The target is a carrier domain-containing protein from Amycolatopsis, and the sequence used may be a single domain of it. The binder is a nanobody (VHH), numbered sequentially along its chain rather than by an antibody scheme.

Target sequence: MFRRRTKSVDGPVTEEYLRDWLTDQLAARLDLPVPEIDPDKDFESYGMDSRAGMQISGKLEKLLERRLSPAILYEHHSINELVDHLMNGGDDNG

Starting nanobody: DVQLVESGGGLVQPGGSLRLSCAASGDLSGVYSMGWYRQAPGKQRELVATIRLSGVTEYADSVKGRFTISRDNAKNTVYLQMNSLRPEDTAVYYCNALLIEPGLYLKDYWGQGTLVTVSS

The predicted pose of the binder on its target:
């Protein structure tokens, strides 16, 4: 589904925007092209170091306005699992 | 808050080139994309080009092959290289930043615009 490109999109974030944002964060931190980011692949399978994980979780805490487990990316193994948790899974303080 | 300052607009002959710049300042930690829109007199504002954090780009059909968007993350600056300019490219060009902000809220930010005139 294409997002509209001619107008403002102010409003609550959708899963698609958050998924894209996480994809872009992962691609940037791992220095990988976006096509190499599979939203169902485990974060651990990318060989992601703890620094990249902490950077992503720190940005998520800011967006959610609440604290997260430092291990959130290991507790929810993929982009899709994490997005589902954050958007549909309720409160999780660690 | 996010502020966007455009520069680089001007008068150019058909077939000429211009490079627009947009410097972003403020809290950009939630940035999803930056891009350029344009509005010609009597027309609706339209998308020209966007670039996501990852470098994924998108272009309006009318500018593909002539315009190139790029980003310098270290400077929080996005550029639009405009080549082979035509009179129909005449418009005010606006920088845009789309962020995911605290509270999981999508928010557009806009610059004040820079005028591009393509005329003989």
């Amino acid at each position: 589904m294409f997002r509209r490109r001619t107008k403002s999109v102010d409003g609550p974030v959708t899963e698609e925007y958050l998924r894209d944002w996480l994809t872009d964060q992962l691609a940037a931190r791992l220095d990988l092209p976006v096509p190499e980011i599979d939203p169902d692949k485990d974060f651990e399978s990318y060989g992601m170091d703890s620094r990249a994980g902490m950077q992503i979780s720190g940005k998520l805490e800011k967006l959610l306005e609440r604290r997260l487990s430092p291990a959130i990316l290991y507790e929810h193994h993929s982009i899709n699992e994490l997005v589902d948790h954050l958007m549909n899974g309720g409160d999780d303080n660690g | 808050d996010v502020q966007l300052v455009e520069s680089g607009g001007g008068l150019v002959q058909p077939g000429g080139s211009l490079r627009l710049s947009c410097a972003a300042s403020g809290d950009l930690s939630g940035v999803y994309s930056m891009g350029w829109y344009r509005q010609a007199p009597g027309k609706q504002r339209e998308l020209v080009a966007t670039i996501r954090l990852s470098g994924v780009t998108e272009y309006a059909d009318s500018v593909k092959g002539r315009f190139t968007i790029s980003r310098d993350n270290a400077k929080n600056t996005v550029y639009l290289q405009m080549n082979s300019l035509r009179p129909e490219d005449t418009a005010v060009y606006y920088c845009n930043a789309l962020l995911i902000e605290p509270g999981l809220y999508l928010k557009d930010y806009w610059g004040q615009g820079t005028l591009v005139t393509v005329s003989s």

The site combines a loop near the target's N-terminus, around Ser8 to Val13, with helical surface that includes Tyr17, Asp20, Trp21, Asp24, Val34, Leu63 and Leu64. All structures here are computed, and each effect comes from comparing predicted interfaces, not from measurement. Every variant is made from the parent, the best design so far, and all mutations are in the binder.

Modeling suggests that, upon p.Gly30Ala/p.Glu101Asp, the binder loses affinity for the target. Before and after, position 30 in CDR1 only grazes target Trp21 and Leu63, and position 101 in CDR3 only grazes Leu63. The contacts do not explain the loss.

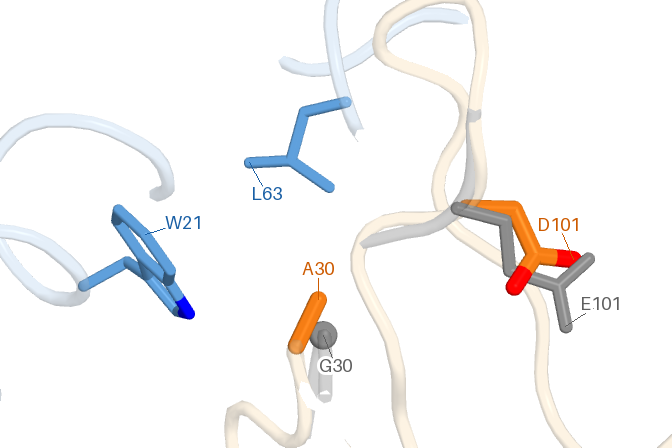
p.Gly30Ala/p.Glu101Asp by target Trp21 and Leu63, with old side chains gray, new ones orange and target residues blue. In every panel, a dashed line is a polar contact in that particular model; a bond that most other predictions lack is treated as absent in the text.

When p.Arg52Tyr/p.Leu104Tyr is introduced into the parent, predicted binding is greatly weakened, and no reliable pose emerges. In the parent, Arg52 of CDR2 forms salt bridges with target Asp20 and Asp24, while Leu104 of CDR3 rests against target Val13 and Leu64. Tyrosine cannot supply the charge at 52 and may be too bulky at 104.

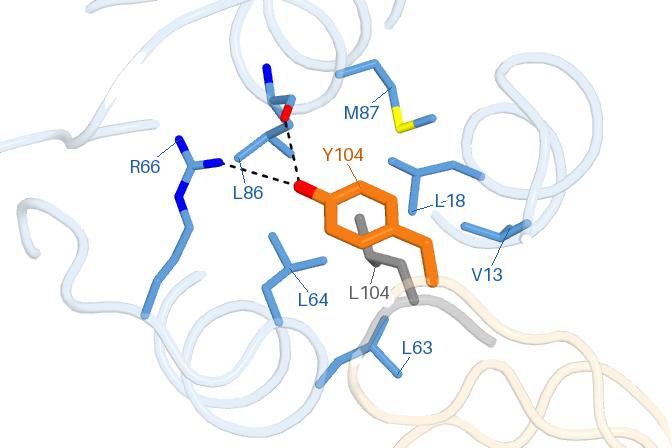
p.Leu104Tyr among target Val13, Leu18, Leu63 and Leu64.

With p.Tyr32Phe/p.Ser54Pro, the models indicate that the binder may well bind more avidly. Phe32 in CDR1 gives up the tyrosine's hydrogen bond to target Asp20, stays against Tyr17 and Asp20, and now reaches Trp21. Pro54 in CDR2 likewise gives up a hydrogen bond to target Asp24 and adds packing on Val34. Nonpolar contact seems to repay the lost polar bonds, though the shares cannot be separated. Both mutations are carried forward.

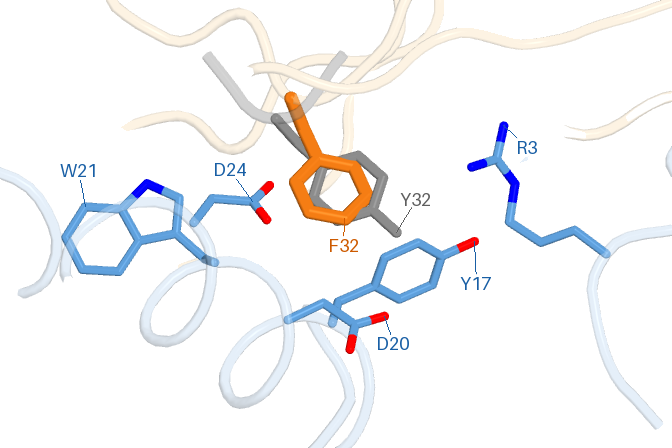
p.Tyr32Phe beside target Tyr17, Asp20 and Trp21.

Predicted affinity after p.Leu53Gly/p.Leu98Ile/p.Gly103Ser stands below that of the parent. Position 53 in CDR2 hardly meets the target either way, and Ile98 in CDR3 keeps target Tyr17 while adding Val9. However, the backbone hydrogen bonds from binder positions 103 and 104 to target Leu63 disappear, as does the salt bridge between binder Arg52 and target Asp20. These losses probably outweigh the added packing.

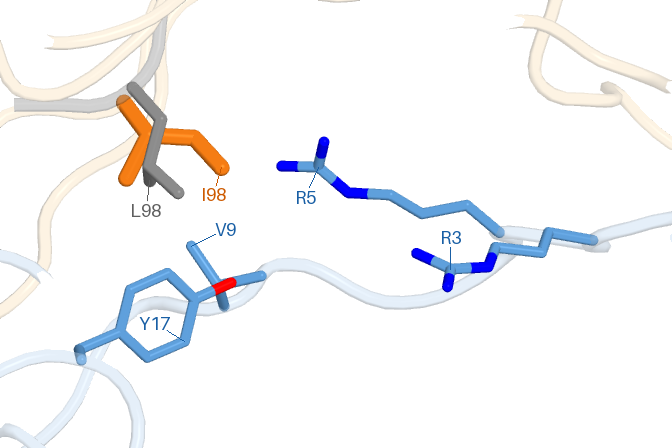
p.Leu98Ile near target Val9 and Tyr17.

Modeling suggests that, upon p.Leu98Phe/p.Pro102Thr/p.Tyr105Phe, the binder loses much of its affinity. The local contacts give little reason: Phe98 still meets target Tyr17, Phe105 still lies along target Asp10 to Pro12, and Thr102 adds a hydrogen bond to target Glu65. Elsewhere, binder Arg52 loses its salt bridge to target Asp20, while binder Asp27 gains one to target Lys62. Removing proline may also loosen CDR3.

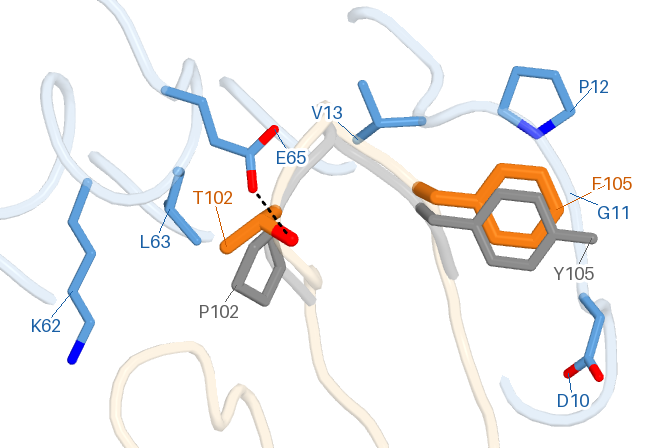
p.Tyr105Phe and p.Pro102Thr, with target Asp10 to Val13 and Glu65.

When p.Gly103Arg/p.Leu106Phe/p.Asp108Gly is introduced, predicted binding falls steeply and the model cannot place the binder with confidence. In the parent, Gly103 bonds to the backbone of target Leu63, Leu106 covers target Val13 and Tyr17, and Asp108 engages target Arg5, Val9 and Asp10. Added bulk at 103 and 106, or the missing side chain at 108, could each disturb CDR3.

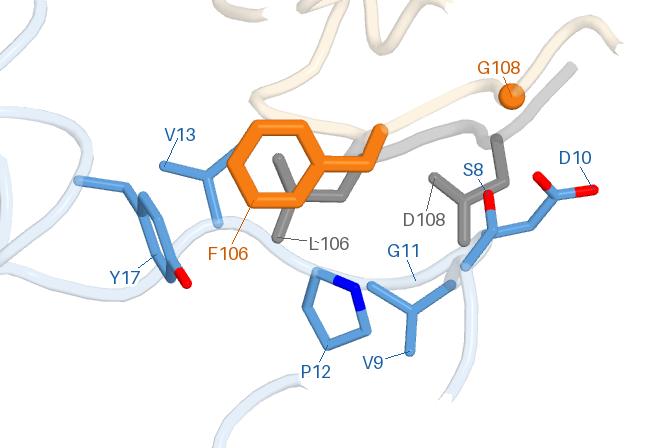
p.Leu106Phe and p.Asp108Gly by target Ser8 to Val13 and Tyr17.

With p.Pro102Ile/p.Tyr105Thr/p.Lys107Asn, the binder is expected to bind far less avidly. Ile102 still touches target Glu65, but Thr105 is too short to cover target Asp10 to Pro12 as the ring did, and neutral Asn107 loses the lysine's salt bridge to Asp10. The pose shifts, and binder Asp108 loses its hydrogen bond to the backbone of target Val9. CDR3 appears to lose its grip on this loop.

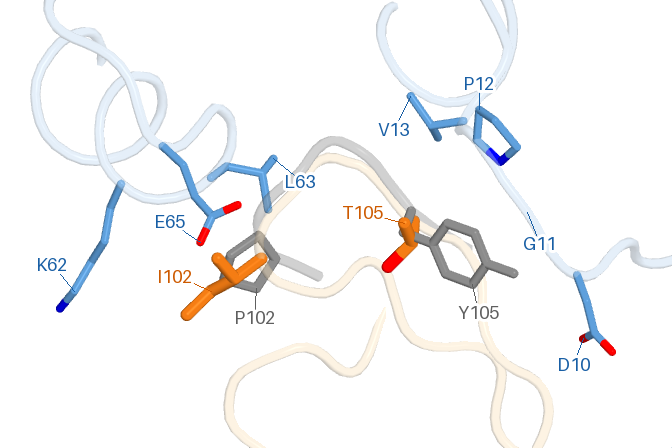
p.Tyr105Thr and p.Pro102Ile, with target Asp10 to Pro12 and Glu65.

Computed affinity after p.Leu98Trp/p.Leu104Thr stands far below the parent's, with no dependable pose. The parent's Leu98 lies against target Tyr17, and its Leu104 against target Val13, Leu63 and Leu64. Tryptophan may crowd the first spot, and small, polar threonine is probably a poor match for the hydrophobic second.

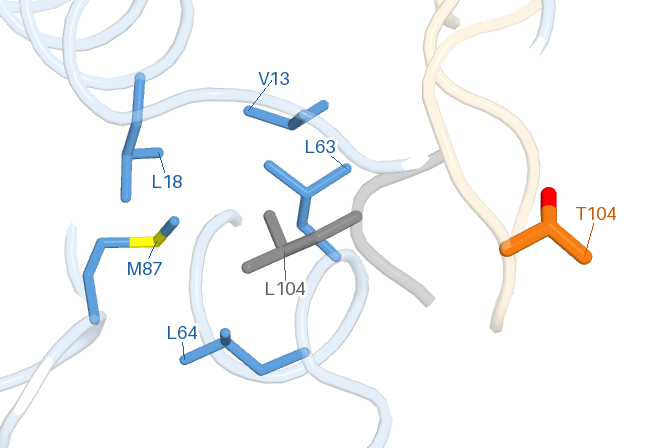
p.Leu104Thr, laid onto the parent's pose, by target Val13, Leu63 and Leu64.

Modeling suggests that, upon p.Ile100Val/p.Lys107Arg, the binder's affinity drops sharply, and its position becomes uncertain. The parent's Ile100 fits against target Val13, Trp21 and Leu63, and its Lys107 pairs with target Asp10. Valine stays hydrophobic and arginine stays positive, so exact size and shape probably matter at one or both positions.

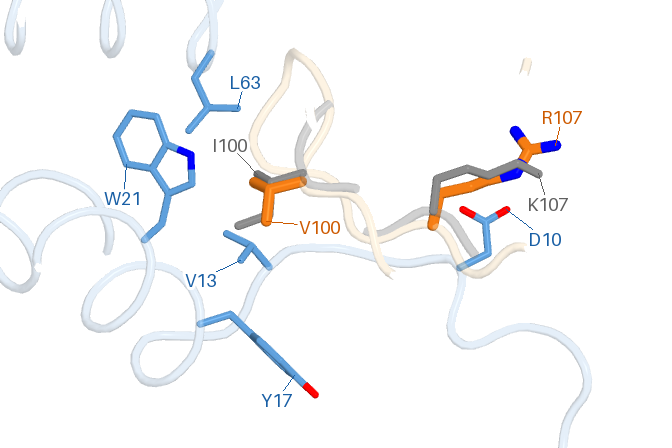
p.Ile100Val/p.Lys107Arg with target Asp10, Val13, Trp21 and Leu63.

When p.Phe32Tyr/p.Val56Ser/p.Leu104Gly is introduced into the parent, predicted binding is weakened. Tyr32 regains the hydrogen bond to target Asp20 but leaves Trp21, and Ser56 in CDR2 largely withdraws from target Val34. Gly104 preserves the backbone hydrogen bonds to target Val13 and Leu63 but has no side chain to pack there. Each mutation removes nonpolar contact, a plausible common cause.

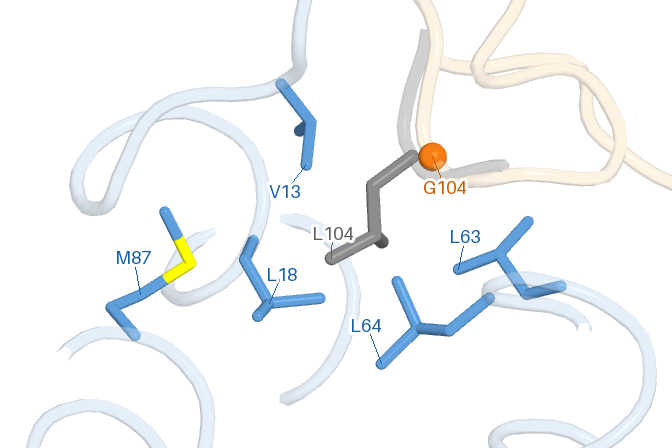
p.Leu104Gly by target Val13, Leu63 and Leu64.

With p.Asn96Glu/p.Tyr105Asp, the binder is predicted to bind much less avidly, and no trustworthy pose is found. In the parent, Asn96 at the base of CDR3 hydrogen-bonds to target Arg5, and Tyr105 lies over target Asp10 to Pro12. Aspartate at 105 removes the ring and could place a negative charge beside target Asp10, although the glutamate may also contribute.

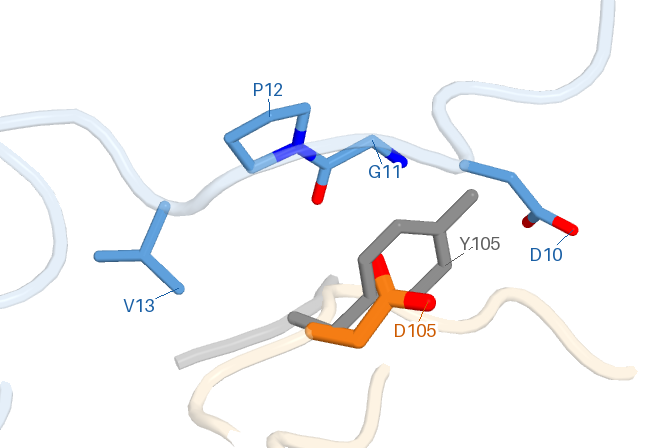
p.Tyr105Asp, laid onto the parent's pose, by target Asp10 to Val13.

Predicted affinity after p.Thr57Ala/p.Asp108Asn stands above that of the parent. Position 57 in CDR2 makes no lasting contact as either residue. Asp108 has a salt bridge to target Arg5 and a hydrogen bond to the Val9 backbone, but sits near the like charge of target Asp10. Asn108 gives those up and hydrogen-bonds to target Ser8 and Asp10. Replacing repulsion with a hydrogen bond is a likely explanation, though an indirect effect of Ala57 is not excluded. Both mutations join the parent.

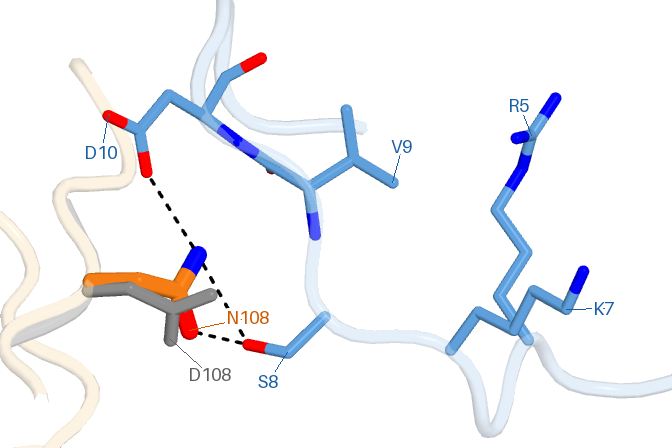
p.Asp108Asn by target Arg5, Ser8, Val9 and Asp10.

Modeling suggests that, upon p.Gly103Lys/p.Asn108Gln, the binder loses a great deal of affinity. Lys103 keeps the backbone hydrogen bond to target Leu63. Gln108 touches target Val9 and keeps its backbone bond to Asp10, but the side-chain hydrogen bonds to Ser8 and Asp10 are gone. The longer amide may overshoot its partners, and losing glycine may strain the CDR3 turn.

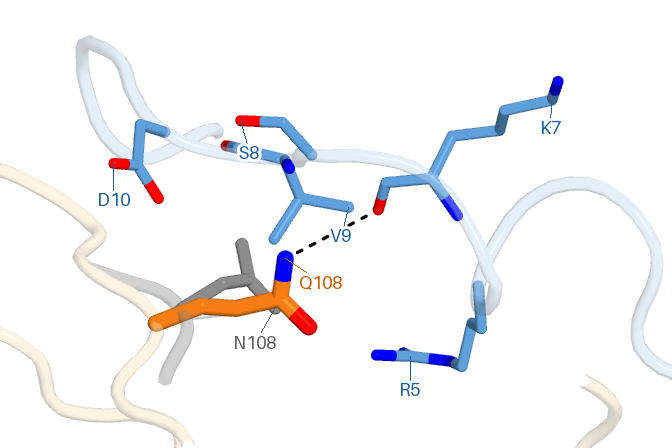
p.Asn108Gln by target Ser8, Val9 and Asp10.

When p.Ile100Leu/p.Leu106Phe is introduced, computed binding is severely weakened. Leu100 touches the same target residues as isoleucine, and Phe106 keeps target Gly11, Val13 and Tyr17 while adding Lys7. Binder Leu98, however, comes away from target Tyr17. The altered shapes may disturb this hydrophobic cluster, but the contacts hardly account for so large a drop.

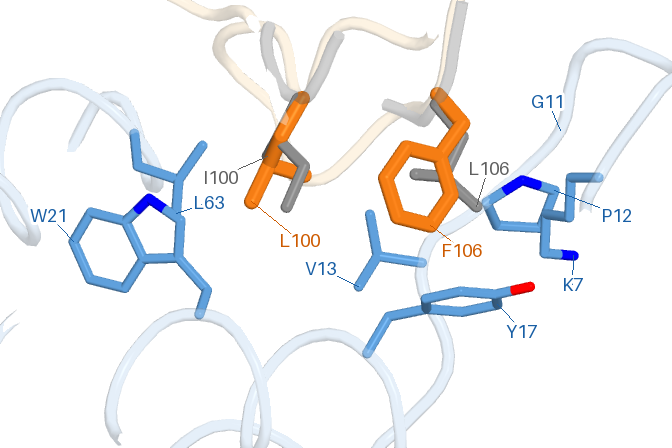
p.Leu106Phe and p.Ile100Leu among target Lys7, Val13, Tyr17, Trp21 and Leu63.

With p.Gly30Ser/p.Glu101Met/p.Tyr105His, the binder may well bind more avidly, according to the models. Ser30 has no stable contact, and Met101, like glutamate, only brushes target Leu63. His105 gives up packing on target Asp10 but hydrogen-bonds to the backbone of Gly11. Nearby, binder Leu106 gains target Pro12, while binder Ile100 loses target Val13 and binder Leu104 loses its backbone bond to target Leu63. A compact polar ring may suit the exposed loop backbone, though no variant isolates it. All three mutations are carried forward.

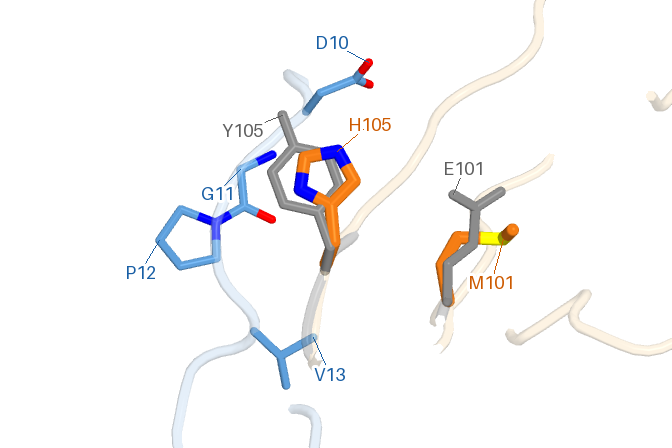
p.Tyr105His and p.Glu101Met, with target Asp10 to Val13.

Predicted affinity after p.Pro102Val/p.Asn108Leu lies far below the parent's, and no pose is convincing. The parent's Pro102 rests on target Glu65, while its Asn108 hydrogen-bonds to target Ser8, Val9 and Asp10. Leucine is similar in size to asparagine, but its side chain cannot form hydrogen bonds, and valine lacks proline's restraint on the backbone.

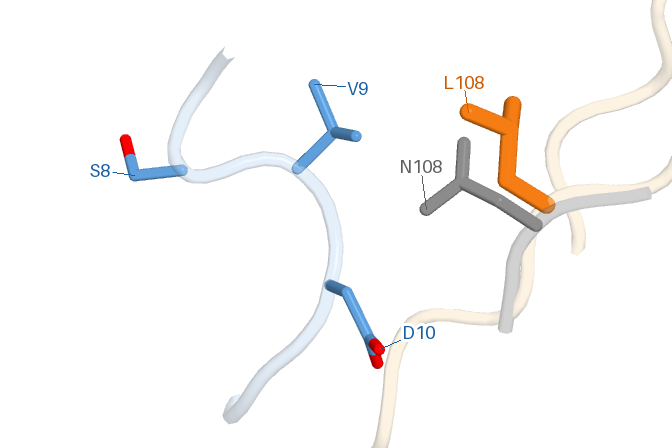
p.Asn108Leu by target Ser8, Val9 and Asp10.

Modeling suggests that, upon p.Phe32Tyr/p.Asn108Asp, which restores two starting residues, the binder loses affinity heavily. Tyr32 again trades packing on target Trp21 for a hydrogen bond to Asp20. Asp108 recovers the salt bridge to target Arg5 but loses the hydrogen bonds to Ser8 and Asp10, and binder Lys107 loses its salt bridge to target Asp10. This fits the idea that an acid at 108 is unwelcome beside Asp10, though either reversal may contribute.

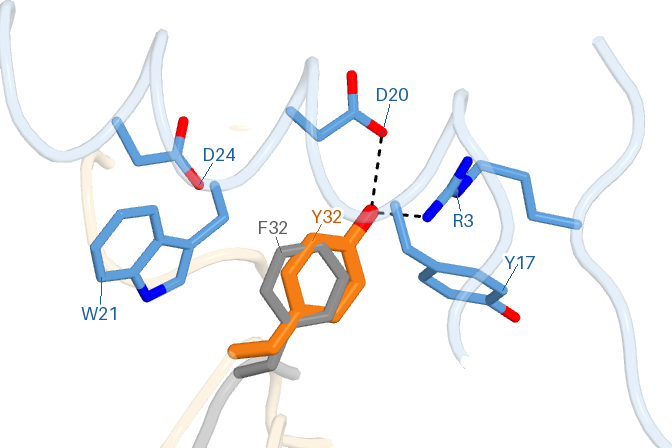
p.Phe32Tyr beside target Tyr17, Asp20 and Trp21.

When p.Pro54Ser/p.Leu98Ala/p.Pro102Ala is introduced into the parent, binding is predicted to weaken. Ser54 regains a hydrogen bond to target Asp24 but leaves Val34, Ala98 no longer reaches target Tyr17, and Ala102 stays against target Glu65. Binder Leu106 also slips off target Pro12 and Val13. Thinner hydrophobic packing and the removal of the prolines are both plausible causes.

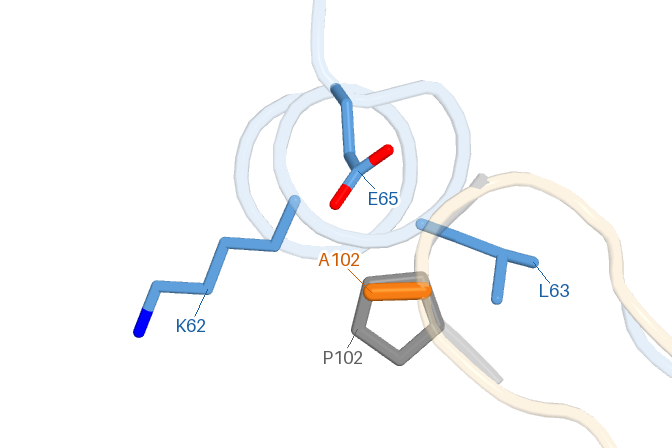
p.Pro102Ala near target Lys62, Leu63 and Glu65.

With p.Phe32Arg/p.Pro54Asn/p.Ile100Val, the binder is expected to bind far less avidly, and the model settles on no clear pose. In the parent, Phe32 and Ile100 both meet target Tyr17 and Trp21, and Pro54 meets target Asp24 and Val34. Putting charged or polar side chains at 32 and 54 and shortening 100 probably strips away much of this nonpolar contact.

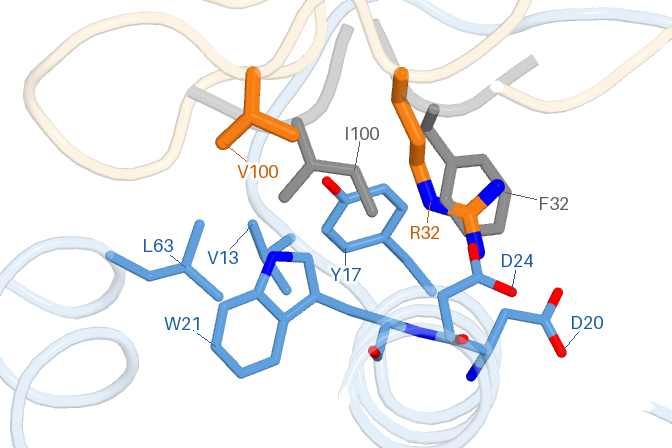
p.Phe32Arg and p.Ile100Val among target Tyr17, Asp20, Trp21 and Leu63.

The best design overall carries p.Gly30Ser/p.Tyr32Phe/p.Ser54Pro/p.Thr57Ala/p.Glu101Met/p.Tyr105His/p.Asp108Asn. It is predicted to bind far better than the starting nanobody, and its interface is modeled with confidence.

Final nanobody: DVQLVESGGGLVQPGGSLRLSCAASGDLSSVFSMGWYRQAPGKQRELVATIRLPGVAEYADSVKGRFTISRDNAKNTVYLQMNSLRPEDTAVYYCNALLIMPGLHLKNYWGQGTLVTVSS

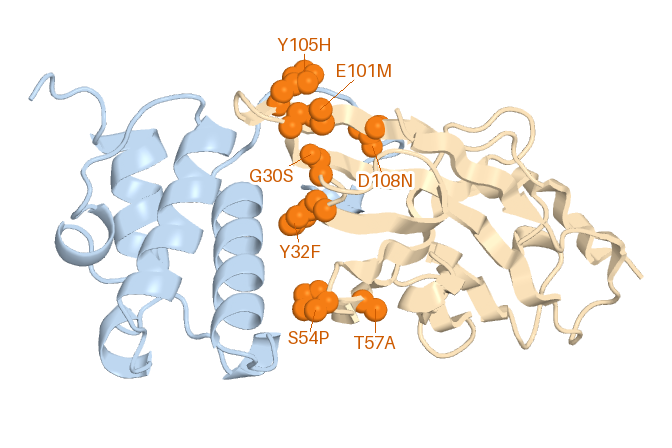
The final complex, with the target pale blue, the binder pale orange and side chains that differ from the start as orange spheres.

The predictions favor a binder that covers the target's hydrophobic patch (Val13, Tyr17, Trp21, Leu63 and Leu64) with closely fitted nonpolar side chains: Phe32, Leu98, Ile100, Leu104 and Leu106. In CDR2, they favor a positive Arg52 facing target Asp20 and Asp24, with Pro54 and Val56 against target Val34. Binder Pro102 and Gly103 appear to shape the CDR3 tip beside target Leu63 and Glu65. Along the target's Ser8 to Val13 loop, the preference is for backbone pairing from binder positions 104 and 106, a hydrogen-bonding ring at 105, lysine at 107 and a short neutral amide at 108.

The models argue against acidic residues near target Asp10, against replacing binder Pro102 or Gly103, and against trading nonpolar packing for a hydrogen bond at 32 or 54. Even conservative swaps within the hydrophobic cluster appear in variants that fare badly. Because every variant combines mutations, these preferences for individual positions remain inferences.